# Succinate dehydrogenase and a 78-residue minibinder: questions and answers

The target is succinate dehydrogenase from Paracoccaceae, possibly one domain of it.

Target sequence: MRALVSIVALTGLCACQMSAPLQQSAEEAARGQAKTVVNTVVESKMPGLNAAPVTDCIIDNASMNEVFTIAKAAVTGIDDSTVSTVMDIAKRPDTVTCIAKNKLGLN
Starting binder sequence: GRKLRRMKRKFRRVLELPFKDPAEFMREMLSLVEEKRDVVIEENGGEGVSKQELKAELEELLEENKDVIEDQLRKFAN

Predicted starting complex, target first:
Amino acid sequence: MRALVSIVALTGLCACQMSAPLQQSAEEAARGQAKTVVNTVVESKMPGLNAAPVTDCIIDNASMNEVFTIAKAAVTGIDDSTVSTVMDIAKRPDTVTCIAKNKLGLN
Amino acid sequence: GRKLRRMKRKFRRVLELPFKDPAEFMREMLSLVEEKRDVVIEENGGEGVSKQELKAELEELLEENKDVIEDQLRKFAN
Repeated sequence: MRALVSIVALTGLCACQMSAPLQQSAEEAARGQAKTVVNTVVESKMPGLNAAPVTDCIIDNASMNEVFTIAKAAVTGIDDSTVSTVMDIAKRPDTVTCIAKNKLGLN
Repeated sequence: GRKLRRMKRKFRRVLELPFKDPAEFMREMLSLVEEKRDVVIEENGGEGVSKQELKAELEELLEENKDVIEDQLRKFAN
């Protein structure tokens, strides 16, 4: 019986360490969801451009908080605030540079 | 070179024009970026230019015009 109590205590410590891998998995999932949302916005707002590299550049230049906010729109629906957030990132100098480098194959 | 200075002036002049929507602006800007690459290659005797040299030329061009680019894109964010 006392050996079972010790086993339970050790499993409690493992749970604390598992929260870091869950955070990384949540971030990866959020980027995937955000990529879908951003691609939709880019196709709507920038027709005639190749949306894939533009989307990638927007995600690459978004803060993690912005990524989570955008990803949430995949389940709540895309609204004007979602579009505004995506376009605010798109107009950043680093995002524009990323898009231009991609156009020339300079990645 | 003379062609590079002309391209720099053309880039700024064209980006200051009124654009109807952000897609039109981005398409024109990216077209001018490709034209800049072609001028850089031509000034190098038609031979390939290193990727690092092209990155530096592109970054300089965009940094010199970042205020115009941001102003144009801001008009479409509202």

Every structure and every binding outcome discussed here is computed from modeled complexes of target and binder; none is measured.

## 1. K55F

Q: The starting design is the first parent. Its K55, on helix 3, makes a side-chain H-bond to the backbone of the target's L106 and also rests against that residue. The mutation K55F puts an aromatic ring there. Claim: the K55F variant is a better binder than the parent. Agree or disagree?

A: Disagree; it is predicted to bind far worse, and the parent stays as it is. The model finds no dependable placement for F55, so there are no new contacts to read. A likely reason is that phenylalanine's side chain is nonpolar and cannot replace lysine's H-bond to L106.

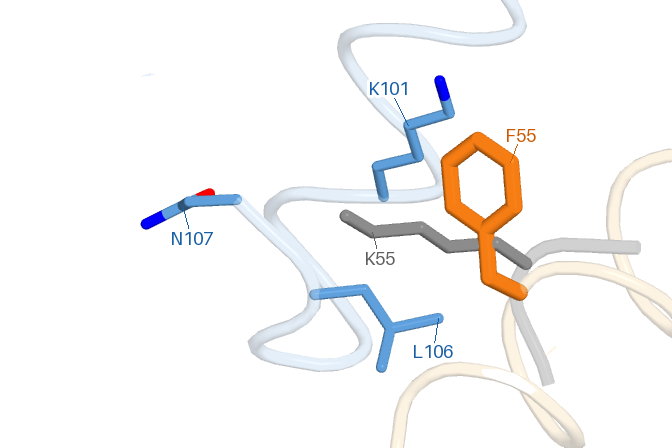
Close-up of K55F, with the old side chain in gray, the new one in orange and the target's K101, L106 and N107 in blue. Throughout, dashed lines are the polar contacts of just the one model drawn; the text counts only contacts that most of the models share.

## 2. A23K and E34D

Q: This candidate carries two mutations on helix 2. A23 is a small residue lying against the target's M46 and P47. E34 lies against the target's K103. A23K adds a long, charged side chain, while E34D keeps the acid but shortens it. Is binding to the target diminished in the A23K, E34D variant?

A: Yes, the prediction is that it is greatly diminished, and the parent is kept. Neither new residue is placed with any confidence. Lysine's size and charge may suit the M46 and P47 surface poorly, but the two mutations arrive together, so the loss can't be assigned to either one.

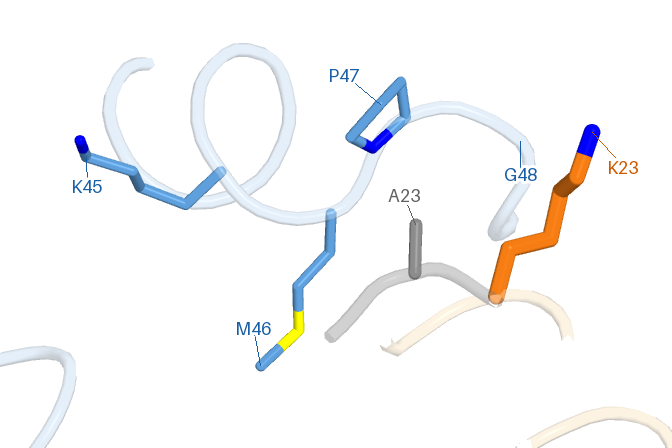
Close-up of A23K, with the target's K45, M46, P47 and G48.

## 3. L58A

Q: L58, on helix 3, lies against the target's A100 and K101. L58A trims that side chain to a single methyl group. What's the binding verdict on L58A?

A: Unfavorable: much weaker binding is predicted, and the parent is unchanged. The model offers no trustworthy position for A58. The simplest inference is lost size, since alanine has far less nonpolar surface to set against A100 and the carbon chain of K101.

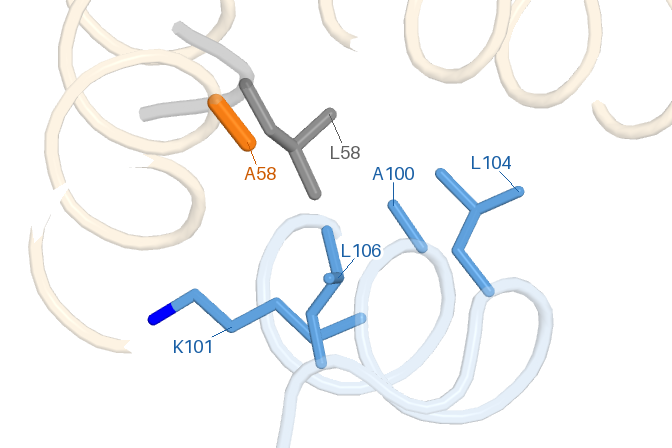
Close-up of L58A, with the target's A100, K101, L104 and L106.

## 4. L62E

Q: One turn further along helix 3, L62 rests against the target's T97. L62E replaces a nonpolar side chain with a negatively charged one. Does the L62E variant show enhanced affinity over the parent?

A: No, its predicted affinity is far lower, and the parent stands. E62 has no reliable pose in the model. Glutamate is charged and prefers water, so it is probably a poor stand-in for leucine at a spot where the parent makes a nonpolar contact.

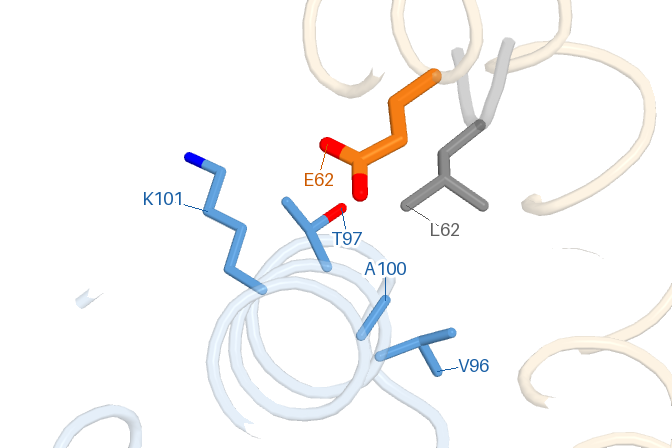
Close-up of L62E, with the target's V96, T97, A100 and K101.

## 5. K55P

Q: Here is K55 again, still H-bonded through its side chain to the backbone of the target's L106 and resting against it. This time the mutation is K55P, which puts proline within helix 3. In the computational model, does K55P tighten or loosen the complex with the target?

A: It loosens the modeled complex severely, and the parent is retained. P55 isn't confidently placed. Like phenylalanine at this position, proline has no side-chain group able to make the H-bond to L106, and that shared lack may explain both results. Proline is also a poor fit within a helix, which could add to the damage.

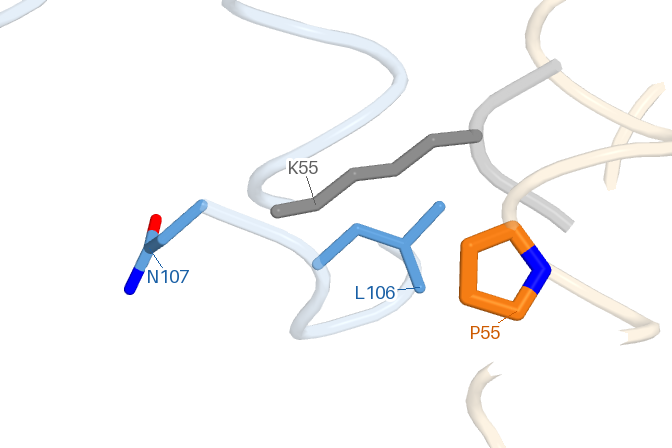
Close-up of K55P, with the target's L106 and N107.

## 6. E70Q and A77S

Q: Two mutations arrive together near the binder's C-terminal end. E70, on helix 3, only grazes the target's K91. A77, in the loop that follows, makes slight contact with the target's S84, M87 and D88. E70Q swaps an acid for a neutral amide of similar size, and A77S adds a small hydroxyl. What does the pair do to the binder's affinity for the target?

A: Raises it, by a large predicted margin. This candidate becomes the parent, so Q70 and S77 are carried forward. Q70 now makes a side-chain H-bond to the backbone of K91 and lies against P93, while S77 merely skims K91. Elsewhere, R27 gains contact with the target's G48 and K66 with P93; M26 lets go of L49 and I69 of V96. The new contacts at Q70 are a plausible source of the gain, but this candidate alone can't separate the two mutations.

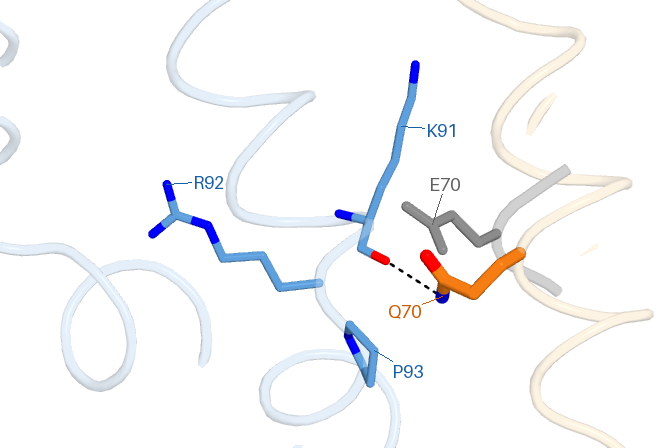
Close-up of E70Q, with the target's K91, R92 and P93.

## 7. M26D and K51S

Q: In the new parent, M26 on helix 2 lies against the target's M46 and I99, and K51 on helix 3 lies against L106. M26D brings a short acid into nonpolar surroundings; K51S removes a long, charged chain. Claim: the M26D, K51S variant is a better binder than the parent. Agree or disagree?

A: Disagree; the model expects it to bind far worse, and the parent remains. Neither D26 nor S51 has a dependable pose. A charged aspartate is an unlikely partner for M46 and I99, though the share of the loss due to K51S is unknown.

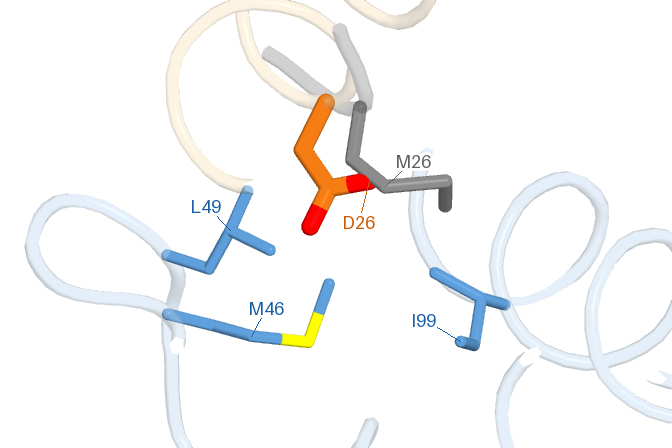
Close-up of M26D, with the variant laid onto the earlier design's pose and the target's M46, L49 and I99 shown.

## 8. E59R

Q: E59, on helix 3, forms a salt bridge with the target's K101 and lies alongside it. E59R reverses the binder's charge at this point. Is binding to the target diminished in the E59R variant?

A: Yes, very much so in the prediction, and the parent is kept. R59 holds no steady contact with the target. Charge offers a likely reason: arginine and K101 are both positive, so an attraction gives way to a repulsion.

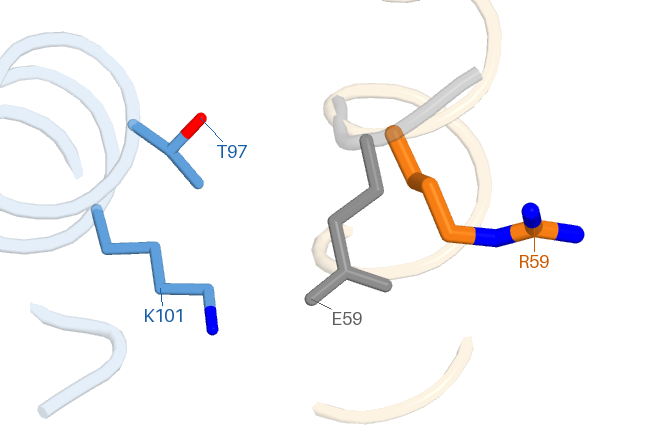
Close-up of E59R, with the target's T97 and K101.

## 9. K66W

Q: K66, on helix 3, rests against the target's P93. K66W exchanges a flexible, charged chain for a large aromatic one. What's the binding verdict on K66W?

A: Unfavorable: weaker binding is predicted, a plain loss, and the parent holds its place. W66 keeps P93 and adds V96, so the mutated position itself gains contact. But Q70 loses both its H-bond to the backbone of K91 and its contact with P93. The bulky ring may be winning its contacts at Q70's expense.

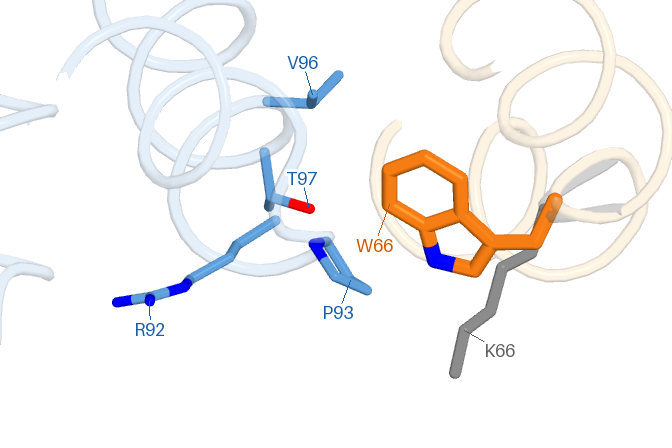
Close-up of K66W, with the target's R92, P93, V96 and T97.

## 10. K51T and L73V

Q: Both mutations are on helix 3. K51 lies against the target's L106, and L73 lies against K91. K51T shortens the first side chain and removes its charge; L73V makes the second slightly smaller. Does the K51T, L73V variant show enhanced affinity over the parent?

A: No, the predicted affinity is far lower, and the parent is unchanged. Neither replacement is confidently placed. Both new side chains are smaller and may reach the target less well, but nothing here shows which substitution matters more.

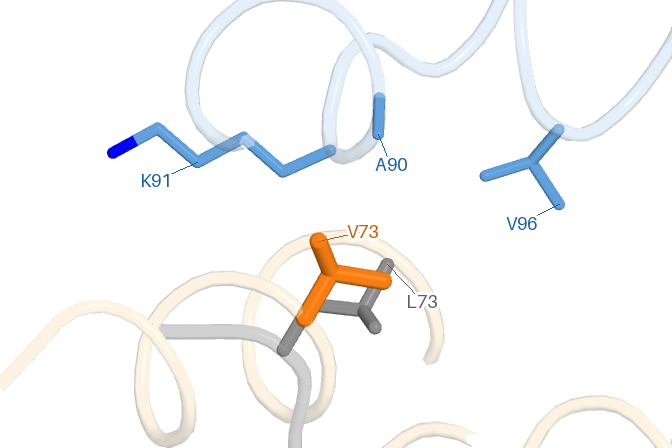
Close-up of L73V, with the target's A90, K91 and V96.

## 11. L62A

Q: L62 returns, with its contact to the target's T97. L62A keeps the position nonpolar but removes most of the side chain. In the computational model, does L62A tighten or loosen the complex with the target?

A: It loosens the modeled complex by a wide margin, and the parent stays. A62 just brushes T97. M26 regains L49 and I69 regains V96, but R27 loses G48 and Q70 loses its H-bond to the backbone of K91. Alanine is nonpolar, like leucine, so the inference is that this position needs size as well as a lack of charge.

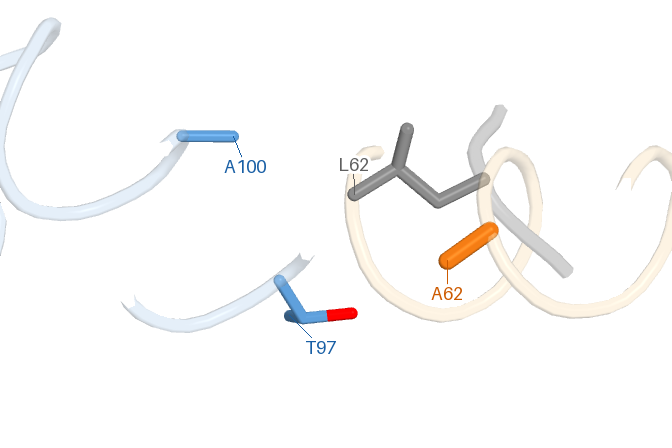
Close-up of L62A, with the target's T97 and A100.

## 12. L58D

Q: L58 still lies against the target's A100 and K101. L58D introduces a negative charge close to a positive lysine. What does L58D do to the binder's affinity for the target?

A: Lowers it, and the predicted drop is large; the parent goes on unaltered. D58 has no reliable pose. Having an opposite charge nearby evidently doesn't rescue the candidate in the model. Aspartate, like alanine, lacks leucine's nonpolar bulk, which is the likeliest common thread at this position.

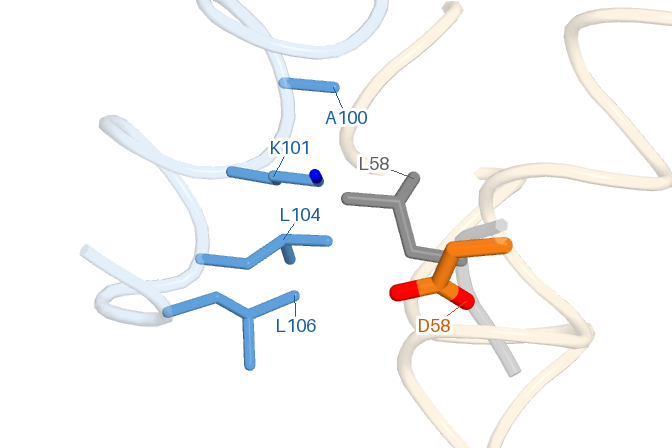
Close-up of L58D, with the target's A100, K101, L104 and L106.

## 13. K51R and Q70L

Q: K51 lies against the target's L106. Q70 makes its side-chain H-bond to the backbone of K91 and lies against P93. K51R preserves the positive charge, while Q70L replaces a polar amide with a nonpolar chain. Claim: the K51R, Q70L variant is a better binder than the parent. Agree or disagree?

A: Disagree; it is predicted to bind far worse, and the parent is retained. R51 keeps L106 and gains a side-chain H-bond to the backbone of G105. L70 keeps P93 but loses the H-bond to K91, as a nonpolar side chain must, and M26 loses M46. The missing H-bond is a reasonable suspect, though the pair leaves the blame unsettled.

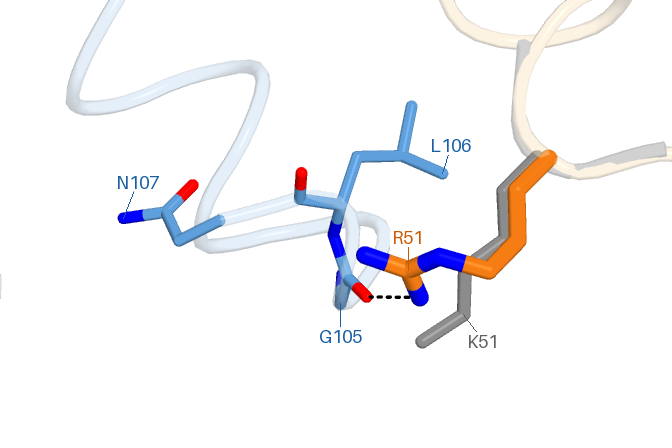
Close-up of K51R, with the target's G105, L106 and N107.

## 14. A23W

Q: In the current parent, A23 on helix 2 lies against the target's M46. A23W replaces one of the smallest side chains with the largest. Is binding to the target diminished in the A23W variant?

A: Yes, strongly diminished by the model's estimate, and the parent stays. Yet W23 meets V41, K45, M46, V83, V86 and M87, R27 gains M46, and S77 gains an H-bond to K91. Against that, M26 loses I99, R27 loses G48 and L30 loses K103. Tryptophan is probably too large here, reaching more of the target while disturbing its neighbors' contacts.

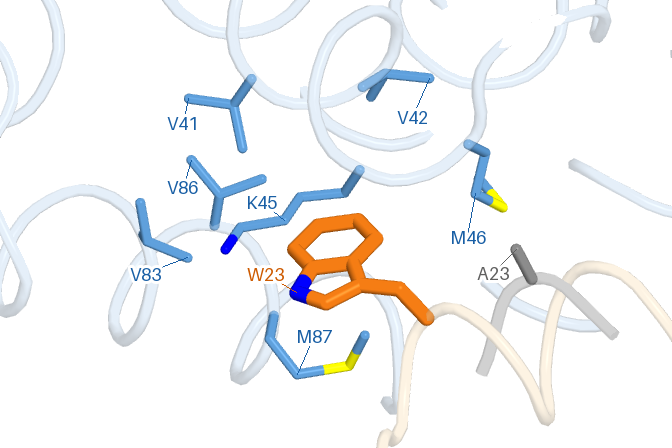
Close-up of A23W, with the target's V41, V42, K45, M46, V83, V86 and M87.

## 15. R27Q and L30A

Q: Both residues are on helix 2. R27 makes a side-chain H-bond to the backbone of the target's P47 and lies against G48 and L49. L30 lies against I99, A100 and K103. R27Q shortens the chain and removes its charge; L30A cuts away nonpolar bulk. What's the binding verdict on the R27Q, L30A variant?

A: Unfavorable: much weaker binding is predicted, and the parent remains. Neither new residue is placed with confidence. Both mutations shrink side chains that touch several target residues, which may be the trouble, but their separate effects are unknown.

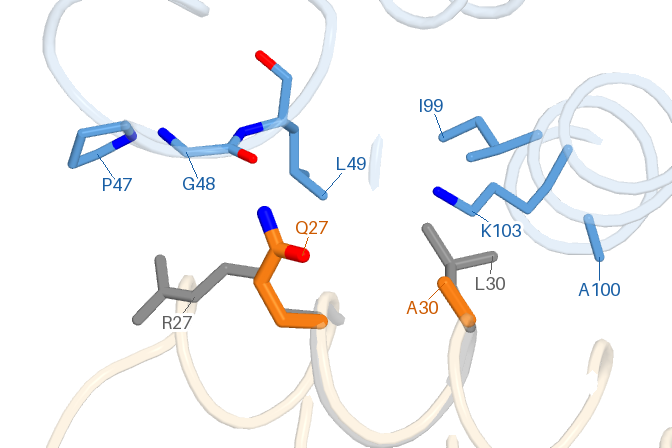
Close-up of L30A and R27Q, with the variant laid onto the earlier design's pose and the target's P47, G48, L49, I99, A100 and K103 shown.

## 16. Q70M

Q: Q70 is now mutated alone. It has its side-chain H-bond to the backbone of the target's K91 and its contact with P93. Q70M keeps a similar length but gives up the amide. Does the Q70M variant show enhanced affinity over the parent?

A: No, the predicted affinity is far lower, and the parent is kept. M70 still lies against P93, but the H-bond to K91 is gone. With no second mutation to confuse matters, the result suggests that the polar amide matters here, and that contact with P93 isn't enough.

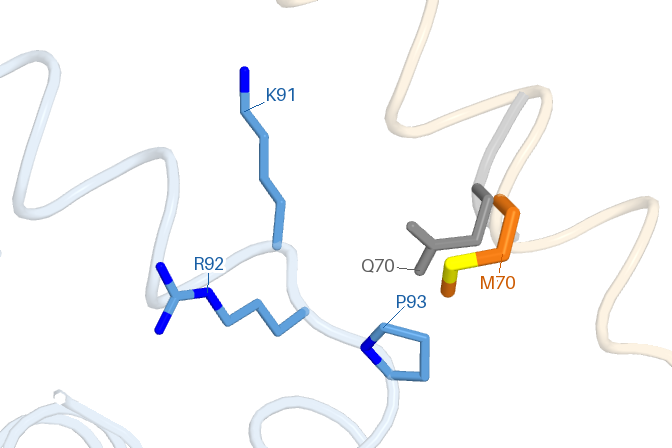
Close-up of Q70M, with the target's K91, R92 and P93.

## 17. S77P

Q: S77, in the loop after helix 3, has only a slight contact with the target's K91. S77P replaces a small polar residue with a rigid, nonpolar one. In the computational model, does S77P tighten or loosen the complex with the target?

A: It tightens the modeled complex, a plain gain, and P77 joins the parent. P77 itself touches K45 and K91 only lightly. The new contacts are next door: the backbone of L73 H-bonds to K91, the backbone of N78 H-bonds to K45, and N78's side chain H-bonds to the backbone of S84. Proline's rigidity may help to settle this loop, but the contacts don't prove it.

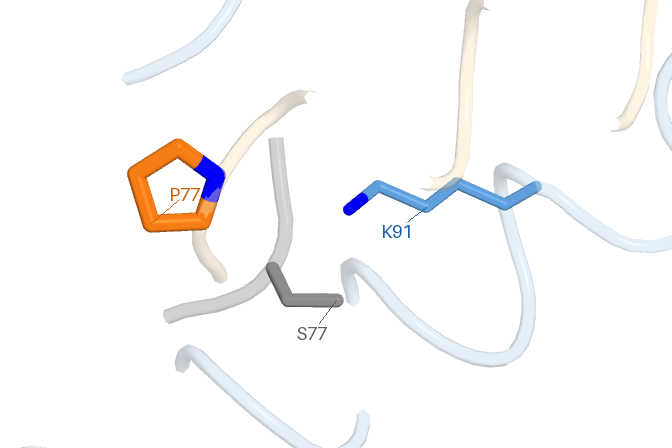
Close-up of S77P, with the target's K91.

## The final design

The overall best is the last parent: the starting design with E70Q and A77P, the latter reached by way of serine. It is predicted to bind far better than the start.

Final binder sequence: GRKLRRMKRKFRRVLELPFKDPAEFMREMLSLVEEKRDVVIEENGGEGVSKQELKAELEELLEENKDVIQDQLRKFPN

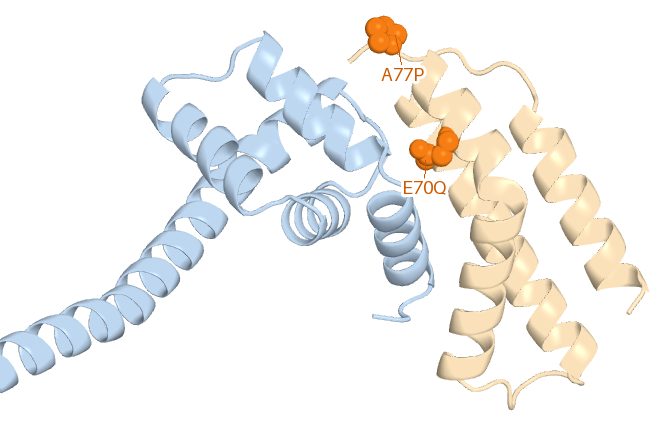
The whole final complex, with the target in pale blue, the binder in pale orange and the side chains that differ from the start as orange spheres.

## What this target wants from a binder

The predictions favor a nonpolar stripe along helices 2 and 3. L58 and L62, facing the target's A100, K101 and T97, need leucine's bulk: alanine and an acid each fail at both positions. M26 and L30 lie against M46, L49, I99, A100 and K103, and probably need similar character, though each was tested only alongside another mutation.

Around that stripe, particular polar groups count. Position 59 favors an acid facing K101, and a positive charge there should be avoided. Position 55 favors lysine over phenylalanine or proline. Position 70 favors glutamine, whose side chain H-bonds to the backbone of K91; methionine alone loses that bond and much predicted affinity, and leucine, tested in a pair, loses the bond too.

Size needs restraint. Position 23 favors alanine: tryptophan alone is far worse, and lysine fails in a pair. Position 66 favors lysine over tryptophan. More contacts at one residue don't guarantee a better complex if its neighbors lose theirs.

Position 51 stays open, because serine, threonine and arginine were each tried only with a partner mutation. At the C-terminal end, the predictions favor P77 beside N78, which reaches K45, S84, D88 and K91 through H-bonds.